Student: How can a nanobody grip a site that mixes greasy helical side chains, charged groups and a strand's polar backbone?

The target is a Bacteroidales N-acetylmuramoyl-L-alanine amidase: MTYDNISSQYQNYRRIALIVVHCSATRADRSFPVEALRRCHVQERGFADIGYHFYITRDGITHVCRPIDHIGAHARCFNDHSIGVCYEGGLDEQGQPADTRTMEQKIALIALLRQLRLDYPEARIAGHNELSTNVHKACPCFKASREYKDL

The starting nanobody is: EVQLVESGGGVVQPGRSLRLSCAASGFSLSLDEGHWVRQAPGKGLEWIGNIGSGGSTRYNPSLKSLVTISRDDSTNTLYLQMNSLRAEDTAIYYCARLHLKIENGVLERVVSWGKGTLVTVSS

Modelled complex:
């Protein structure tokens, strides 16, 4: 008996209406690898797993984190119907909010969000700061709904 | 070593067509996802489209009628055909490759991309 066959039978399908883009709110001149993100969310915040479904480090590598069929912990009031996508960064070397995406991260975001739009064609893309409960936040430090409107 | 080299850029008159190439070396392009993106002066990165390992294509809706992406596996090359070029199409054009990798039991999506080729649309 293969693990994949059993897992597919018991997966919980949830409707995805939203893809939320985040930044880690960390300085662009410092590393915040997936292991540190996990420690922050699991050990310090008490989450069961990393809150995001995807994490894109500054070198443009997309790390698959929380399984997509599990409810995330990334956007209060929106977790049950959304996918969380986070890029490493969001603060400049003075610690101020800024669009710190590397070219590698920009390409990785486009490719990932395009694939998610194919998989979930009814899901809209929005930045964390564009959700009604979060309009005063800087995260993700750019206007994601405008940038990704044609995906 | 993995390399992607874009070519075919240059100065072109409005209304003309141009074909850009992206020559891949160090890997087989047929197994990966290929993307074209561009960056106009003073603007952000704009996605043009992609071609999957099975050959299916998807395009930015605002550009769909003007562009075609294709692949020649025998020469390991991606192409971007652009028609009816306008001044607003002036940009550096980049190709990018995405492949899946398992690192320490974790699935990763890895991007490789070139340095770009400049297209200037000028009357």
């Amino acid at each position: 008996m293969t693990y994949d066959n059993i897992s597919s039978q018991y997966q919980n399908y949830r409707r995805i209406a939203l893809i939320v883009v985040h930044c880690s709110a960390t300085r662009a001149d410092r590393s915040f690898p997936v292991e540190a993100l996990r420690r922050c969310h699991v050990q310090e915040r008490g989450f069961a797993d990393i809150g995001y479904h995807f994490y894109i480090t500054r070198d443009g590598i997309t790390h698959v984190c929380r399984p997509i069929d599990h409810i995330g912990a990334h956007a209060r009031c929106f977790n049950d119907h959304s996918i969380g996508v986070c890029y490493e960064g969001g603060l400049d070397e003075q610690g101020q909010p800024a669009d710190t995406r590397t070219m590698e991260q920009k390409i990785a975001l486009i490719a990932l969000l395009r694939q998610l739009r194919l998989d979930y064609p009814e899901a809209r893309i929005a930045g964390h700061n564009e959700l009604s409960t979060n309009v005063h936040k800087a995260c993700p430090c750019f206007k994601a709904s405008r940038e990704y409107k044609d995906l | 070593e993995v390399q992607l080299v874009e070519s075919g850029g240059g100065v072109v008159q409005p209304g003309r067509s141009l074909r850009l190439s992206c020559a891949a070396s160090g890997f087989s392009l047929s197994l990966d996802e290929g993307h074209w993106v561009r960056q106009a002066p003073g603007k952000g990165l704009e996605w043009i489209g992609n071609i999957g390992s099975g050959g299916s294509t998807r395009y930015n809706p605002s550009l769909k009628s003007l562009v075609t992406i294709s692949r020649d596996d025998s020469t390991n090359t991606l192409y971007l055909q652009m028609n009816s070029l306008r001044a607003e199409d002036t940009a550096i054009y980049y190709c990018a490759r995405l492949h899946l990798k398992i690192e320490n039991g974790v699935l990763e999506r890895v991007v490789s991309w070139g340095k770009g080729t400049l297209v200037t649309v000028s009357s």

Tutor: We can compare mutants with the best design so far, the reference, numbering each chain sequentially. All structures and outcomes are model predictions, so experiments might disagree.

Student: Is E108Q, in CDR3, predicted to improve on the start?

Tutor: No, they are roughly equal, so the start stays. Glutamine still rests against target I61 but loses glutamate's packing and hydrogen bond with target H63, suggesting those add little.

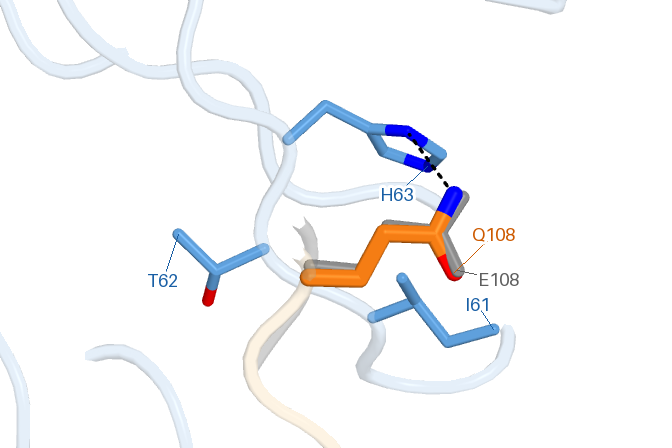
E108Q beside target I61, T62 and H63, with the old side chain gray, the new orange and target residues blue. Here and below, any dashes link polar atoms that lie close in one sampled model; the text follows the consensus of the predictions, so the two can differ.

Student: Does R109S tighten or loosen predicted binding?

Tutor: It loosens it. This CDR3 arginine packs against target T62 and pairs with its backbone, while the mutant has no reliable placement. Serine could make the same backbone bond, so the side chain probably matters.

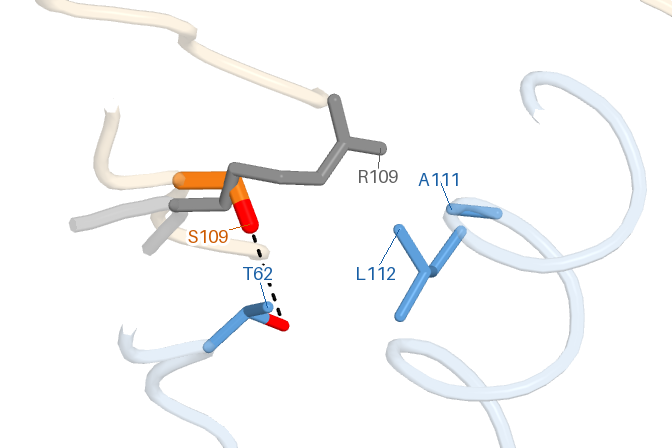
R109S near target T62, A111 and L112.

Student: Do R58E and I102G make a weaker predicted binder?

Tutor: No, a stronger one, and both carry forward. In CDR2, glutamate replaces a like-charge encounter with target R114 by a salt bridge, still touching target L118. Framework Y94 also gains target M103. Neither residue at CDR3 position 102 makes lasting contact, so charge is the likelier explanation, though this pair cannot isolate it.

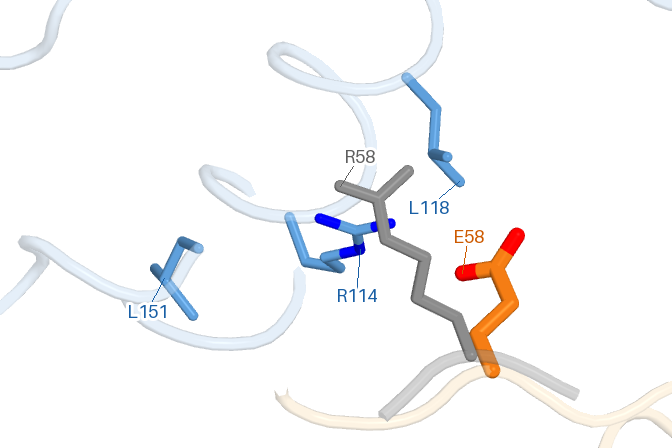
R58E with target R114, L118 and L151.

Student: Is E108I expected to beat this reference?

Tutor: Yes, by a wide margin, and it is kept. Glutamate touches target I61 and hydrogen-bonds to target H63. In a shifted pose, isoleucine packs against target T62, A111 and L112 and takes over binder R109's backbone bond to T62. Binder G105 also pairs with target V64. A branched hydrocarbon seems to suit the greasy surface between strand and helix.

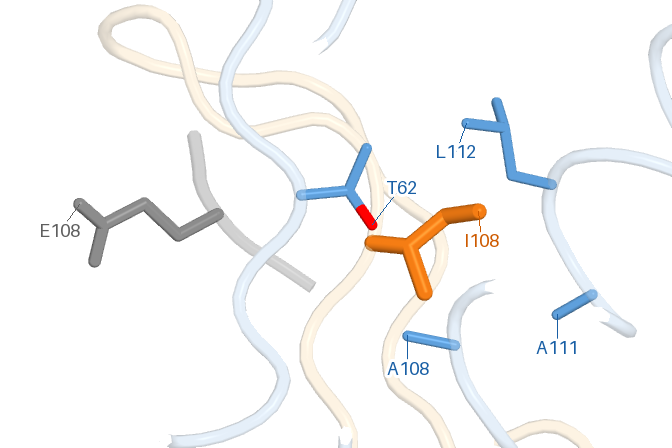
E108I with target T62, A108, A111 and L112, the old binder overlaid on the new pose.

Student: With E58R, is modelled binding tighter or looser?

Tutor: Much looser, so glutamate stays. Arginine touches target L118, but the salt bridge to target R114 becomes a meeting of positive charges. The pose shifts, and binder G105 loses its backbone bond.

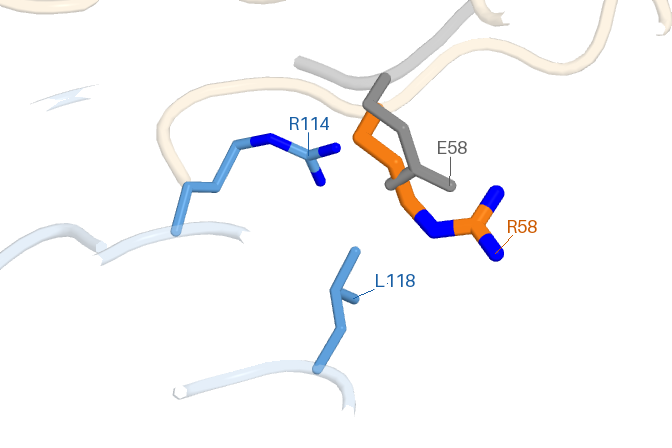
E58R beside target R114 and L118.

Student: Does L31D weaken predicted binding?

Tutor: No, it is about unchanged, and the reference stands. Neither side chain at this CDR1 position steadily touches the target.

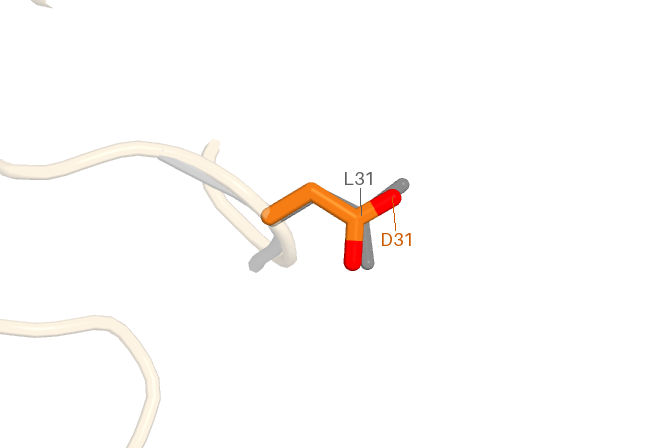
L31D, with no target residue close enough to draw.

Student: Are L31D, G34M, E58R and K101S together a predicted improvement?

Tutor: Yes, and all four enter the reference. R58 gives up the salt bridge but hydrogen-bonds to target Q115 and touches target L118. CDR1's D31 and M34 make no steady contact, CDR3's S101 grazes target M1, and binder I108 gains target Y3. Since E58R alone fares badly, its effect apparently depends on context. No single mutation can take the credit.

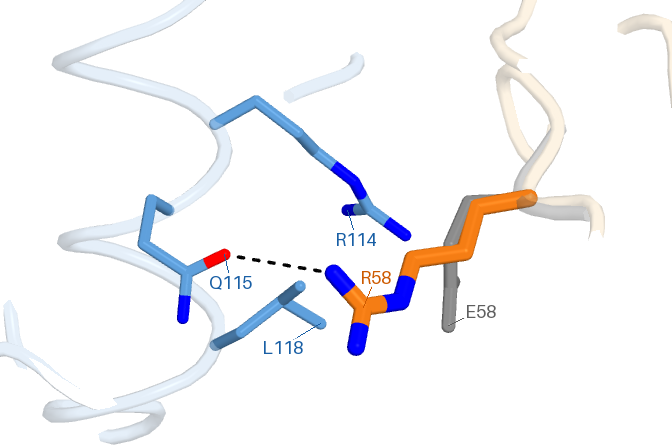
E58R with target R114, Q115 and L118.

Student: Do G105V and L107V tighten or loosen computed binding?

Tutor: They loosen it. Both CDR3 positions keep their backbone bonds. However, leucine nestles among target T2, Y3, I6 and F54, whereas the shorter valine reaches target I6 and V64. Lost aromatic packing is plausible, though G105V may contribute.

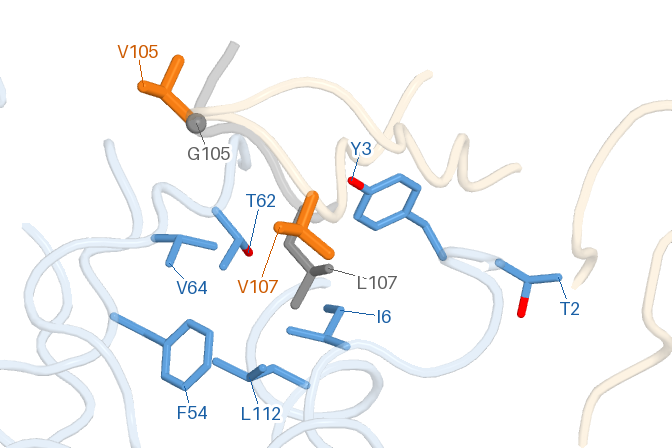
L107V and G105V amid target T2, Y3, I6, F54, T62 and V64.

Student: Would R58W with L100D be weaker in the model?

Tutor: Yes, weaker. Tryptophan loses arginine's contacts with target Q115 and L118. In CDR3, aspartate trades leucine's packing against target Y3 for contact with target M1, including a hydrogen bond to its backbone. Either exchange could be responsible.

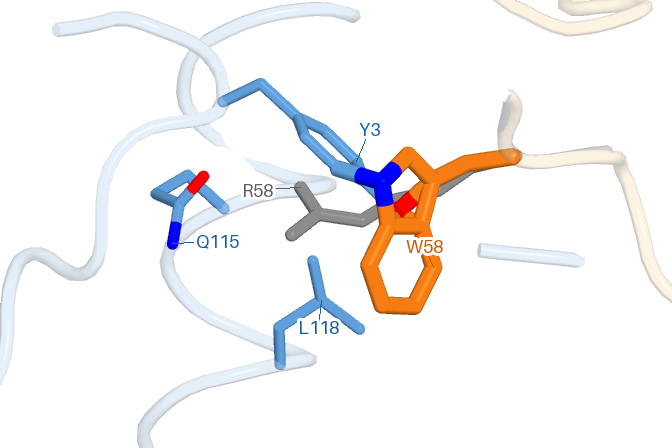
R58W with target Y3, Q115 and L118.

Student: Is L107K predicted to be an improvement?

Tutor: No, a large step backward. Lysine leaves leucine's hydrophobic cluster, loses the backbone bond to target T62, and only skims target T62 and V64 as the pose moves. That cluster probably accommodates charge poorly.

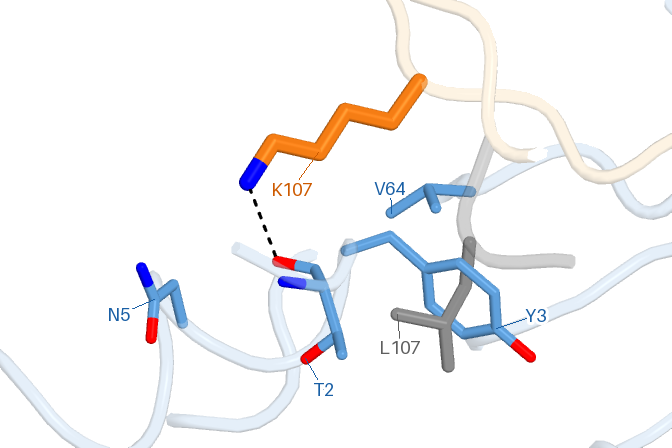
L107K with target T2, Y3, N5 and V64, the old binder overlaid on the new pose.

Student: Which way do A96Y, L98Y, G102F and G105W move predicted binding?

Tutor: Toward looser. Y96 extends alanine's contact with target I107 to target I110 and A111, and Y98 packs against target A111 and L112, where leucine only brushes the helix. But F102 and W105 find no steady partner, and position 105's backbone bond disappears. The combined bulk may displace CDR3.

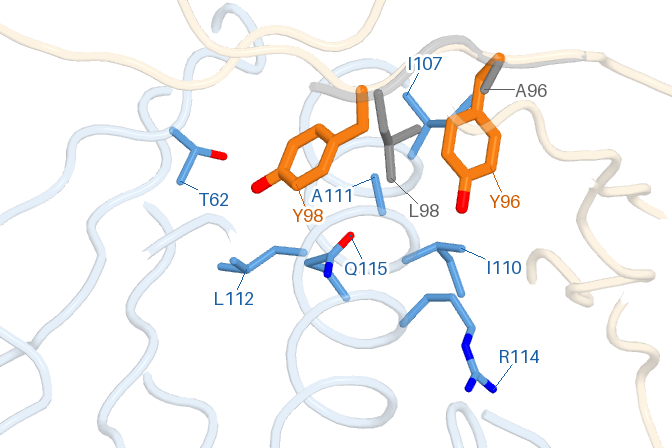
L98Y and A96Y near target I107, I110, A111 and L112, the old binder overlaid on the new pose.

Student: Do L107F and V110T weaken expected binding?

Tutor: Yes, greatly. The pose shifts, and phenylalanine merely grazes target N5, T62 and V64. Threonine touches target I61, giving up valine's backbone bond to target G60 and packing against target E104, I107 and A108. Poor shape at the first position or added polarity at the second could explain it.

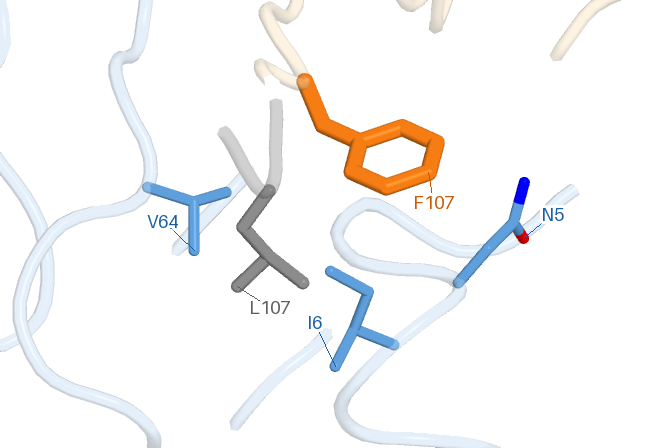
L107F with target N5, I6 and V64, the old binder overlaid on the new pose.

Student: Do the predictions put D31K, E33G, R58N and L107K ahead of the reference?

Tutor: No, far behind. K31 makes no steady contact, G33 removes a like charge near target D4, and N58 only brushes target R114. K107 leaves the cluster and pairs with target V64 in a shifted pose. L107K is damaging alone, making it the leading suspect.

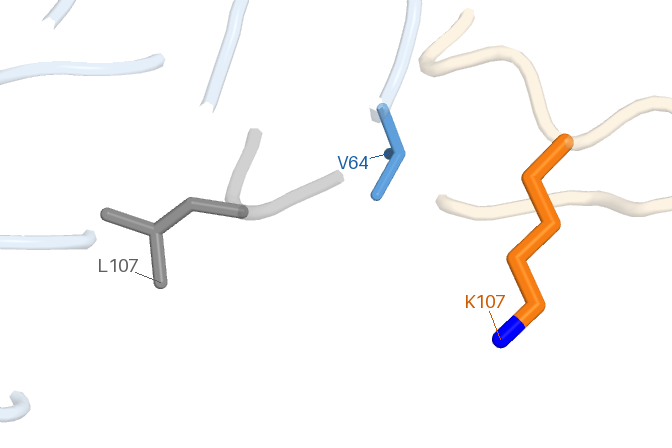
L107K beside target V64, the old binder overlaid on the new pose.

Student: With R58G and G102R, is predicted binding tightened or loosened?

Tutor: Seemingly neither, so the reference stays. Glycine drops the contacts with target Q115 and L118, while position 102 goes from grazing target M1 to grazing target D4. R58's contacts look dispensable, unless R102 compensates.

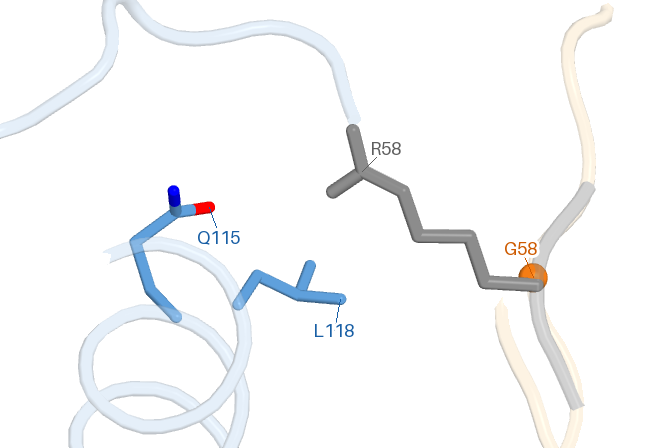
R58G with target Q115 and L118.

Student: Do E33V, V106L, R109N and V110Y make a weaker modelled binder?

Tutor: Yes, far weaker. In the reference, binder V106 and R109 lean on target I61, and V110 fits against the helix. Tyrosine may be too large there, but the mutant cannot be placed reliably, so contacts cannot settle the cause.

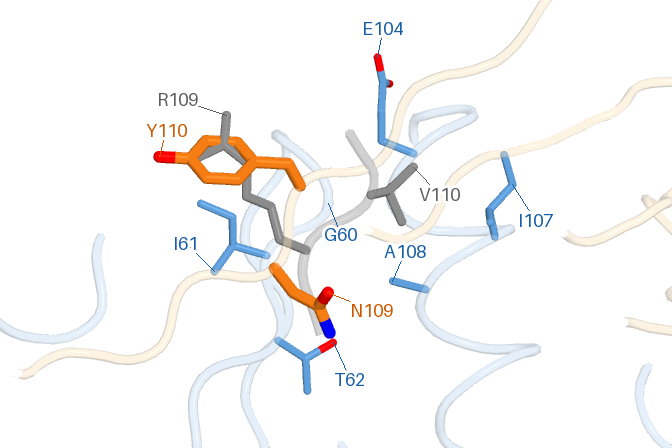
V110Y and R109N overlaid on the earlier pose, near target G60, I61, T62, E104, I107 and A108.

Student: Is E33R with R109L a predicted improvement?

Tutor: No, a big setback. R33 replaces the like-charge pairing with a salt bridge to target D4 and hydrogen-bonds to target Q115. Position 109 moves from target I61 to target Y3 and T62, pairing with T62's backbone. Yet the pose shifts, and binder R58, A96 and G105 lose contacts, which may outweigh those gains.

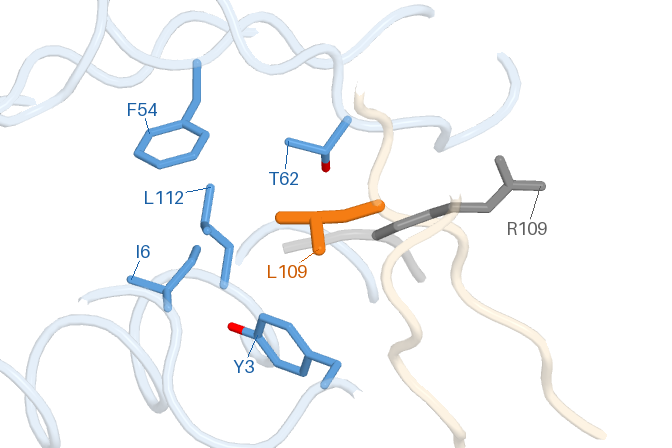
R109L with target Y3, I6, F54, T62 and L112, the old binder overlaid on the new pose.

Student: Which design ranks highest overall?

Tutor: The one carrying L31D, G34M, K101S, I102G and E108I, with position 58 back at arginine. It has a confidently modelled interface and is predicted to bind far better than the start.

Its sequence is: EVQLVESGGGVVQPGRSLRLSCAASGFSLSDDEMHWVRQAPGKGLEWIGNIGSGGSTRYNPSLKSLVTISRDDSTNTLYLQMNSLRAEDTAIYYCARLHLSGENGVLIRVVSWGKGTLVTVSS

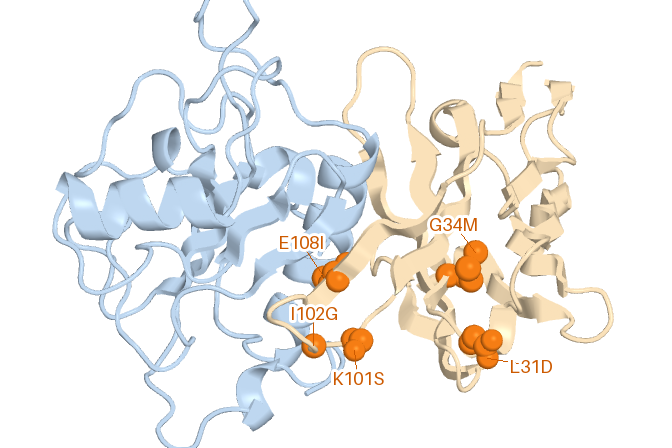
The final complex, with the target pale blue, the binder pale orange and side chains differing from the start as orange spheres.

Student: What does this target want from a binder?

Tutor: The predictions favor a CDR3 whose backbone pairs with target G60, T62 and V64 while presenting medium-sized aliphatic side chains. Binder I108, against target A111 and L112, and binder L107, against target Y3, I6 and F54, have the clearest support. Binder V110 and framework L45, W47, Y94 and W113 cover the helix, though none is varied alone.

They also favor keeping R109 and perhaps a small residue at binder position 105. Position 58 depends on context: glutamate suits it when facing target R114, while arginine is tolerated when reaching target Q115. They disfavor lysine at binder position 107, and bulky or polar CDR3 combinations that disturb the backbone pairing, even when new contacts appear.